# Reshaping a minibinder interface, side chain by side chain

The target is an HTH iclR-type domain-containing protein.

Target sequence: MLLDLRRLVVARNRPSEETFIQFAVRLGEYEGRPVNAAEIAEMANMPRTSVIRHLNVLEARGRIRADKIGRRVVRRPPQEDFPENKEFYLELERIVRRACSALSRMDTLAARHKE

Starting minibinder: MFREVYERSFAMVDAARAAPSEREMRRILRAGSRGLLPAVKRHLRRSIREGGVAAAEALLSLADAYTFIVRHFQ

Every structure and binding outcome here is a computational prediction, and none comes from an assay.

## Helix 1 and its neighbours

The tyrosine 6 to phenylalanine mutant of the binder is predicted to keep its affinity. On binder helix 1, Tyr6 lies against target Cys100, Leu103, Ser104 and Asp107, and hydrogen-bonds to that aspartate. Phenylalanine keeps the packing without the bond, suggesting that the hydroxyl adds little. The starting design remains the reference, the best design so far, from which each mutant is made and against which it is judged.

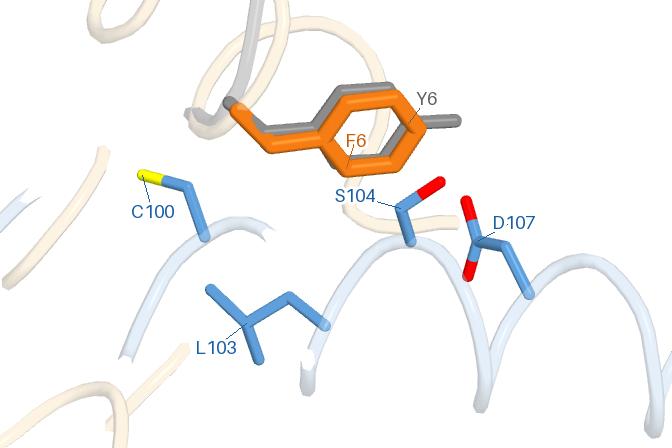
Tyrosine 6 to phenylalanine, with the old side chain gray, the new one orange, and target Cys100, Leu103, Ser104 and Asp107 blue. Dashes in these pictures mark polar contacts in a single prediction; the text follows the consensus of the predictions, so the two can differ.

Here is the call for arginine 17 to histidine with arginine 45 to phenylalanine: predicted binding is flat. Binder position 17 trades a salt bridge with target Glu93 for a hydrogen bond and packing, and sheds a close approach to the like-charged target Arg97. Binder position 45 loses its contact with target Met1. These effects may cancel, and neither substitution is kept.

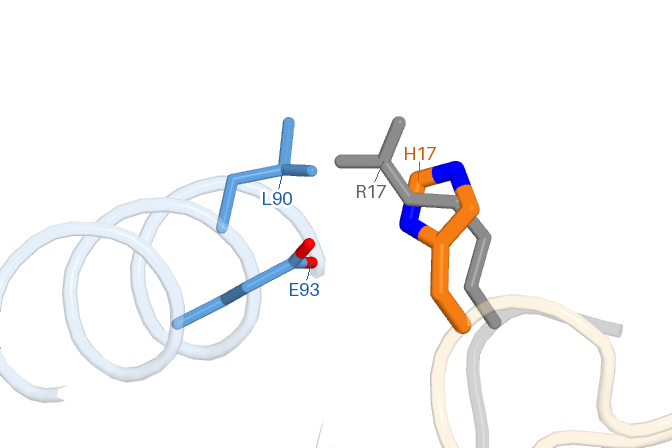
Arginine 17 to histidine, beside target Leu90 and Glu93.

Swapping alanine 58 to leucine is expected to leave an equally good binder. On binder helix 3, Ala58 touches target Ala99 and Leu103, and leucine also reaches target Ala102. There seems to be room for a larger side chain but little reward for it, so alanine stays.

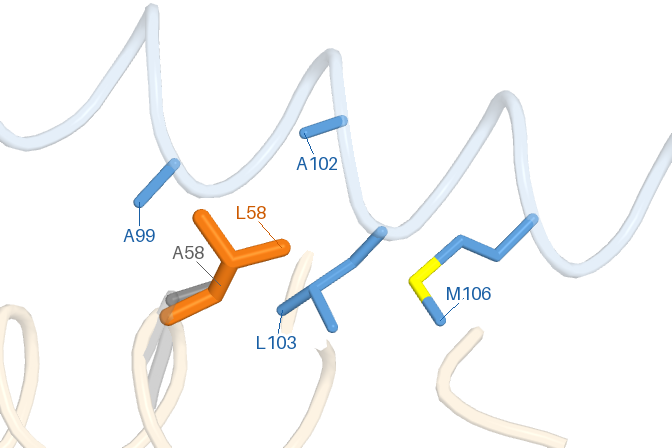
Alanine 58 to leucine, with target Ala99, Ala102, Leu103 and Met106.

The valine 13 to leucine mutant gains predicted affinity. Both side chains rest against target Glu93, Val96 and Arg97, so new partners at this position do not explain the gain. Leucine may fill the space better, and it generally suits a helix better than β-branched valine. Elsewhere, binder Ile48 picks up target Phe23, and binder Leu60 picks up target Tyr30. This mutant becomes the reference.

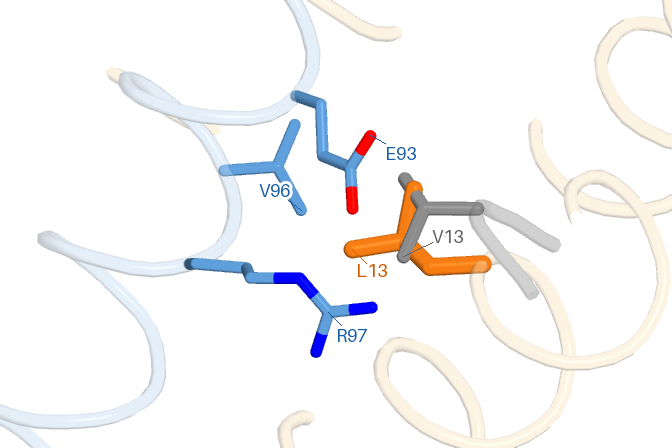
Valine 13 to leucine, against target Glu93, Val96 and Arg97.

## Toward the target's N-terminal region

For glutamate 57 to aspartate, the computed call is that binding is flat. In the reference, binder Glu57 forms a salt bridge with target Arg26, and the shorter aspartate still makes it. The pairing apparently tolerates either length, and the reference keeps its glutamate.

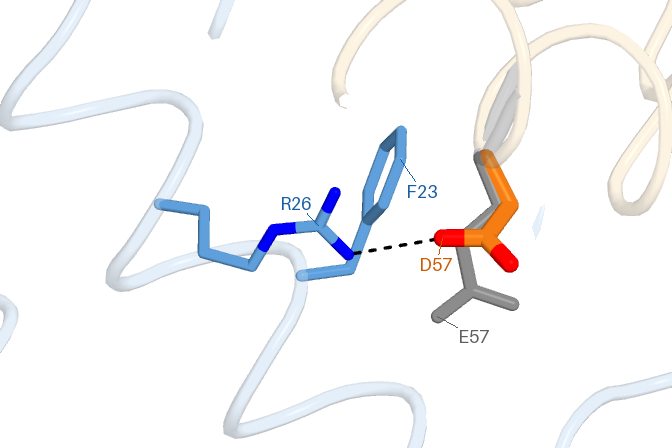
Glutamate 57 to aspartate, near target Phe23 and Arg26.

Changing leucine 44 to valine is predicted to leave the binder about as strong as before. Either residue reaches target Met1 from binder helix 2, while nearby binder Ile48 exchanges some of its partners. This contact seems undemanding about size, and the substitution is not carried forward.

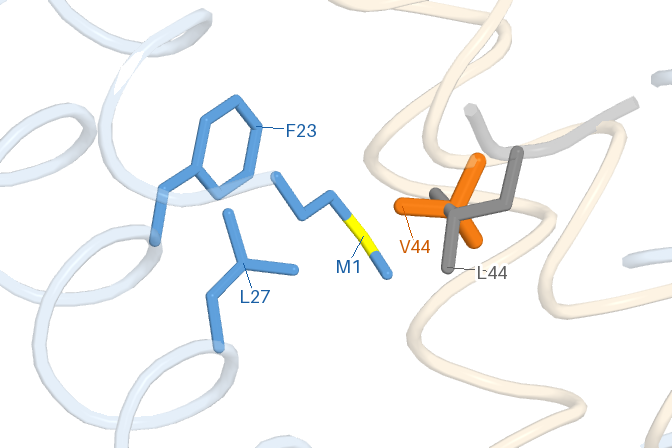
Leucine 44 to valine, with target Met1, Phe23 and Leu27.

The aspartate 64 to leucine mutant loses a great deal of predicted affinity. Binder Asp64 forms a salt bridge with target Arg26, which an uncharged leucine cannot do. The mutant cannot be placed reliably on the target, so its contacts are unknown, but the result suggests that this charge pair helps anchor helix 3.

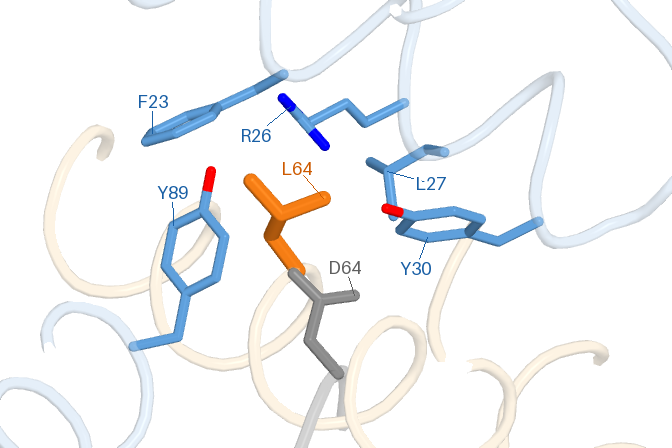
Aspartate 64 to leucine, among target Phe23, Arg26, Leu27, Tyr30 and Tyr89.

The call for arginine 23 to glutamate together with glutamate 57 to aspartate is that modelled binding is down. Binder position 23 has no lasting target contact in either form, while binder Asp57 now pairs with target Arg12 instead of target Arg26. Because the aspartate alone is neutral, suspicion falls on the charge reversal at position 23, acting indirectly or in combination with it.

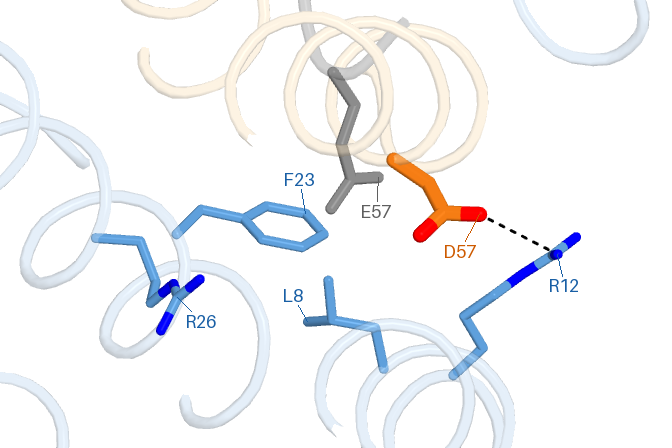
Glutamate 57 to aspartate, with target Leu8, Arg12, Phe23 and Arg26.

Swapping tyrosine 6 to arginine and isoleucine 48 to glutamate is expected to leave a far weaker binder. Binder Arg6 gains a salt bridge with target Asp107 but loses the ring's contact with target Cys100. Binder Glu48 gives up all of isoleucine's packing against target Met1, Asp4, Leu5 and Phe23, and the binder shifts position. Putting a charge into a largely hydrophobic contact is a plausible cause, though this mutant cannot separate the two substitutions.

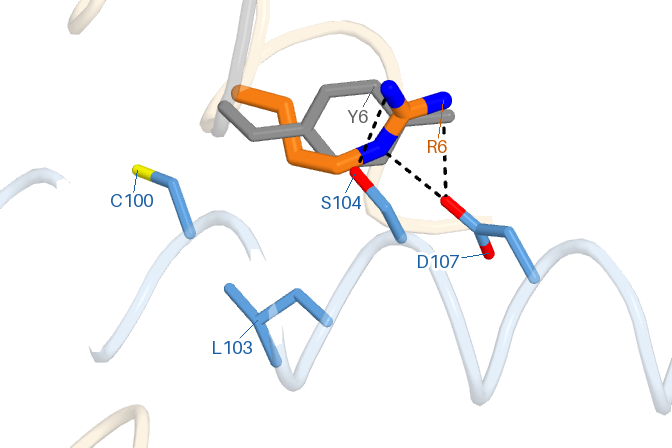
Tyrosine 6 to arginine near target Cys100, Leu103, Ser104 and Asp107, with the old binder overlaid on the new pose.

The alanine 63 to aspartate mutant is computed to lose affinity. The methyl group of binder Ala63 sits against target Tyr30, whereas aspartate finds no stable partner. A carboxylate is costly to remove from water and probably makes a poor neighbour for that aromatic ring.

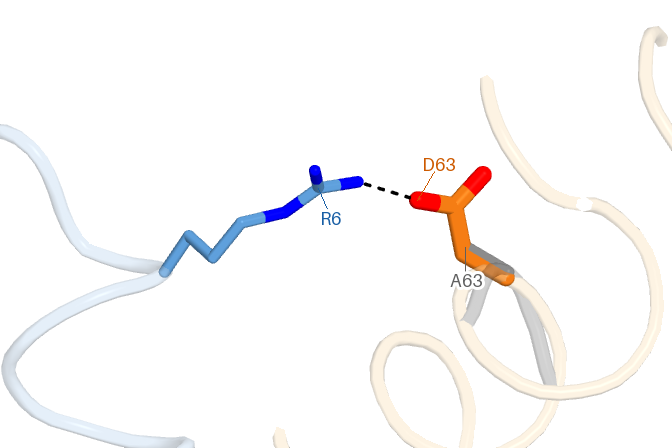
Alanine 63 to aspartate with target Arg6, the old binder overlaid on the new pose.

Here is the call for valine 53 to arginine: predicted binding is up. Binder Val53 touches target Pro15, while arginine lies against target Phe20, where its long chain and flat, positive tip may suit the ring. Helix 2 also changes partners: binder Leu44, Arg45 and Ile48 leave target Met1, binder Lys41 and Leu44 meet target Leu27, and the lysine hydrogen-bonds to the backbone of target Tyr30. The reference now carries Leu13 and Arg53.

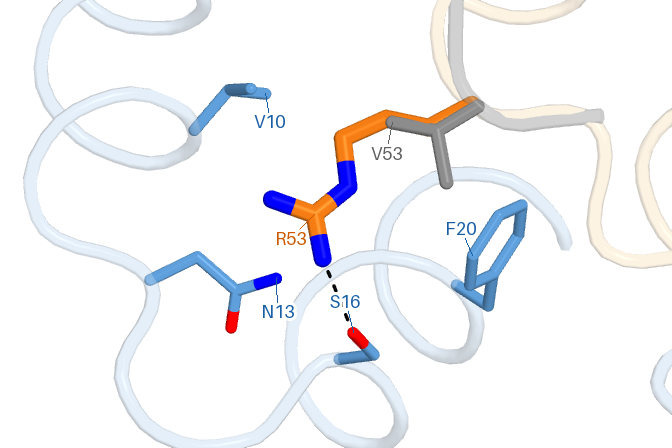
Valine 53 to arginine near target Val10, Asn13, Ser16 and Phe20, with the old binder overlaid on the new pose.

## Along the target's C-terminal helix

Changing serine 61 to threonine is predicted to leave a much weaker binder. Binder Ser61 only grazes target Ile95 and Ala99. Threonine presses against that alanine, and binder Phe68 loses contact with target Leu92. The helices may approach too closely here to accept an extra methyl group, so serine stays.

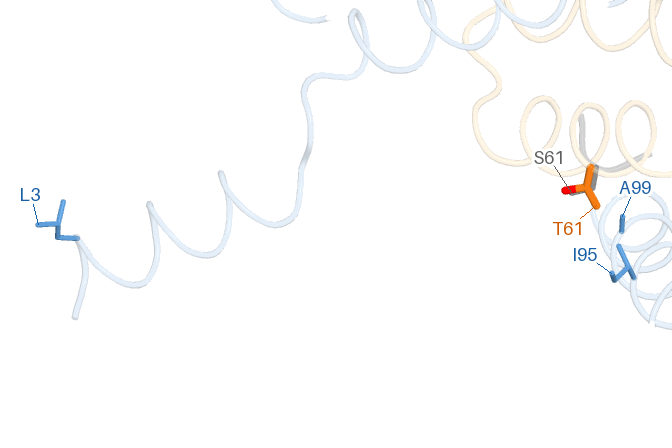
Serine 61 to threonine, with target Leu3, Ile95 and Ala99.

The mutant combining arginine 3 to asparagine with arginine 71 to tyrosine loses predicted affinity. Binder position 3 keeps its hydrogen bond to target Asp107, which it makes through the backbone. Binder position 71 loses only a glancing touch on target Phe82. These contacts do not explain the drop, and neither substitution can be singled out.

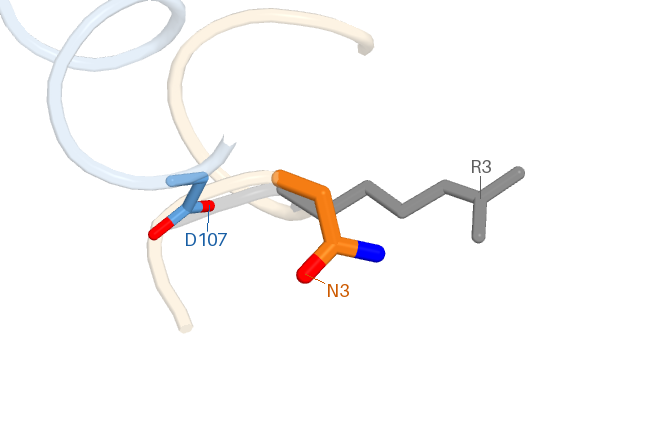
Arginine 3 to asparagine, beside target Asp107.

For phenylalanine 10 to alanine with methionine 25 to arginine, the computed call is that binding is up. Binder Ala10 gives up the ring's packing against target Arg97 and Cys100, and binder position 25 has no settled target contact before or after. Its neighbour, binder Arg26, gains a hydrogen bond to target Tyr89. That may help, but the contacts offer no clear explanation and the credit belongs to the pair. Both substitutions join the reference.

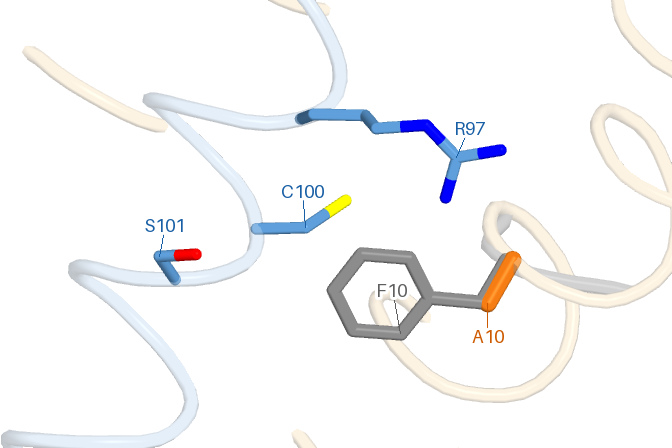
Phenylalanine 10 to alanine, with target Arg97, Cys100 and Ser101.

Swapping serine 61 to proline is expected to weaken the binder greatly. Proline still brushes target Ile95 but no longer target Ala99. It also lacks the backbone hydrogen that a helix needs for its hydrogen bonds, so it may distort binder helix 3. Together with the threonine result, this suggests a site that needs a small residue and an undisturbed helix.

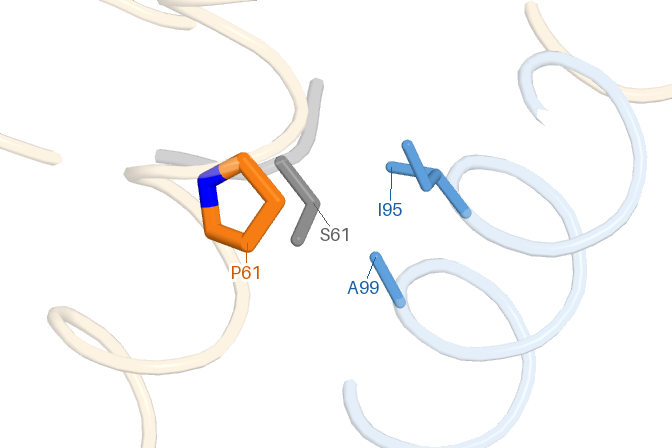
Serine 61 to proline, beside target Ile95 and Ala99.

## The hydrophobic surfaces facing helices 2 and 3

The isoleucine 48 to glutamate mutant shows a large loss of predicted affinity. In the current reference, binder Ile48 nestles against target Phe23, Leu27 and Ala44. Glutamate holds none of these contacts, and the binder again shifts on the target. This time the substitution stands alone, supporting the idea that the position needs a nonpolar side chain.

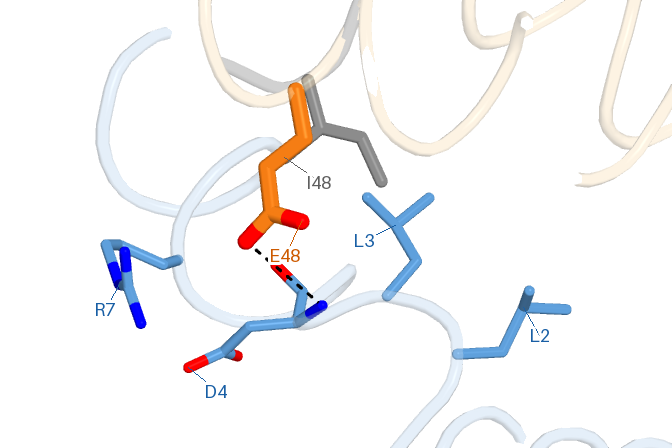
Isoleucine 48 to glutamate near target Leu2, Leu3, Asp4 and Arg7, with the old binder overlaid on the new pose.

Here is the call for leucine 62 to methionine: modelled binding is sharply down. Binder Leu62 fits against target Val96, Ala99 and Cys100. Methionine keeps the latter two but trades target Val96 for target Leu103. Both side chains are hydrophobic, so shape probably matters, with branched leucine fitting better than the longer, more flexible methionine.

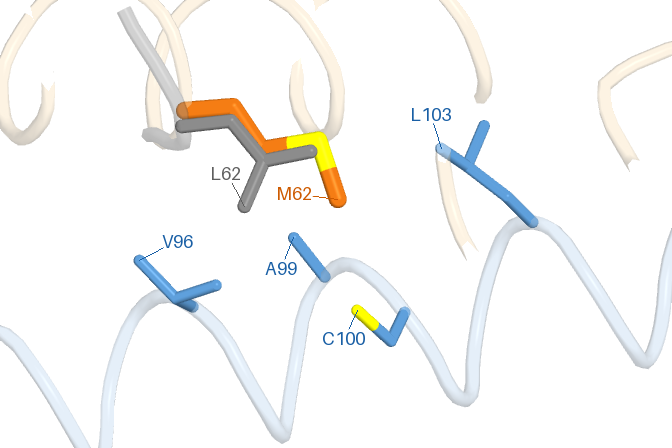
Leucine 62 to methionine, among target Val96, Ala99, Cys100 and Leu103.

Changing arginine 53 to glutamate is predicted to leave a far weaker binder. Binder Arg53 lies along target Thr19 and Phe20, and glutamate retains only the phenylalanine contact. An aromatic face generally favors a cation over an anion, which could explain why arginine beats valine here while glutamate fares poorly, although reach may also matter. The reference keeps its arginine.

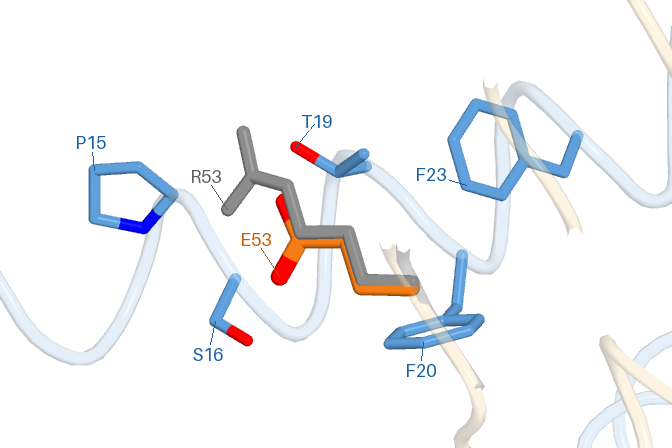
Arginine 53 to glutamate, with target Pro15, Ser16, Thr19, Phe20 and Phe23.

## The whole interface

The best design carries valine 13 to leucine, valine 53 to arginine, phenylalanine 10 to alanine and methionine 25 to arginine. It is predicted to bind far better than the starting design, and its interface is modelled with confidence.

Final sequence: MFREVYERSAAMLDAARAAPSERERRRILRAGSRGLLPAVKRHLRRSIREGGRAAAEALLSLADAYTFIVRHFQ

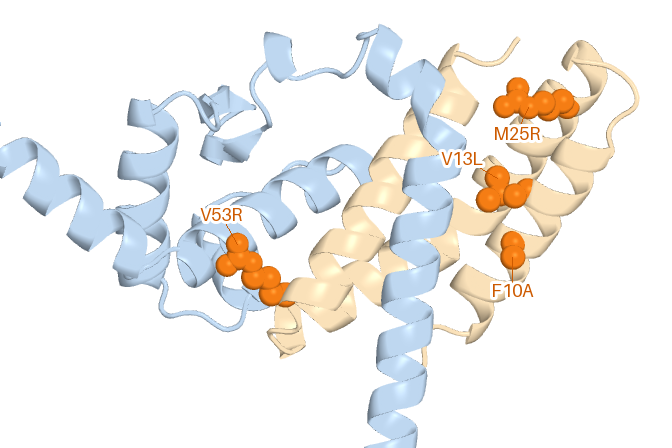
The final complex, with the target pale blue, the binder pale orange, and side chains that differ from the start as orange spheres.

The predictions favor a binder that covers two largely hydrophobic surfaces of this target. Along the target's C-terminal helix, they favor leucine at binder positions 13 and 62, both touching target Val96, and a small serine at binder position 61. Either tyrosine or phenylalanine serves at binder position 6, and either alanine or leucine at 58. The ring at binder position 10 is dispensable, at least alongside binder Arg25.

On the surface running from target Phe20 to Tyr30, the predictions favor a hydrophobic residue such as isoleucine at binder position 48, arginine at 53, alanine over aspartate at 63, and aspartate at 64 to pair with target Arg26. Binder positions 44 and 57 each tolerate a shorter side chain of the same kind when changed alone.

The changes they count against in the binder are a negative charge at 48, 53 or 63, a hydrophobic replacement for Asp64, threonine or proline at 61, and even the seemingly conservative methionine at 62.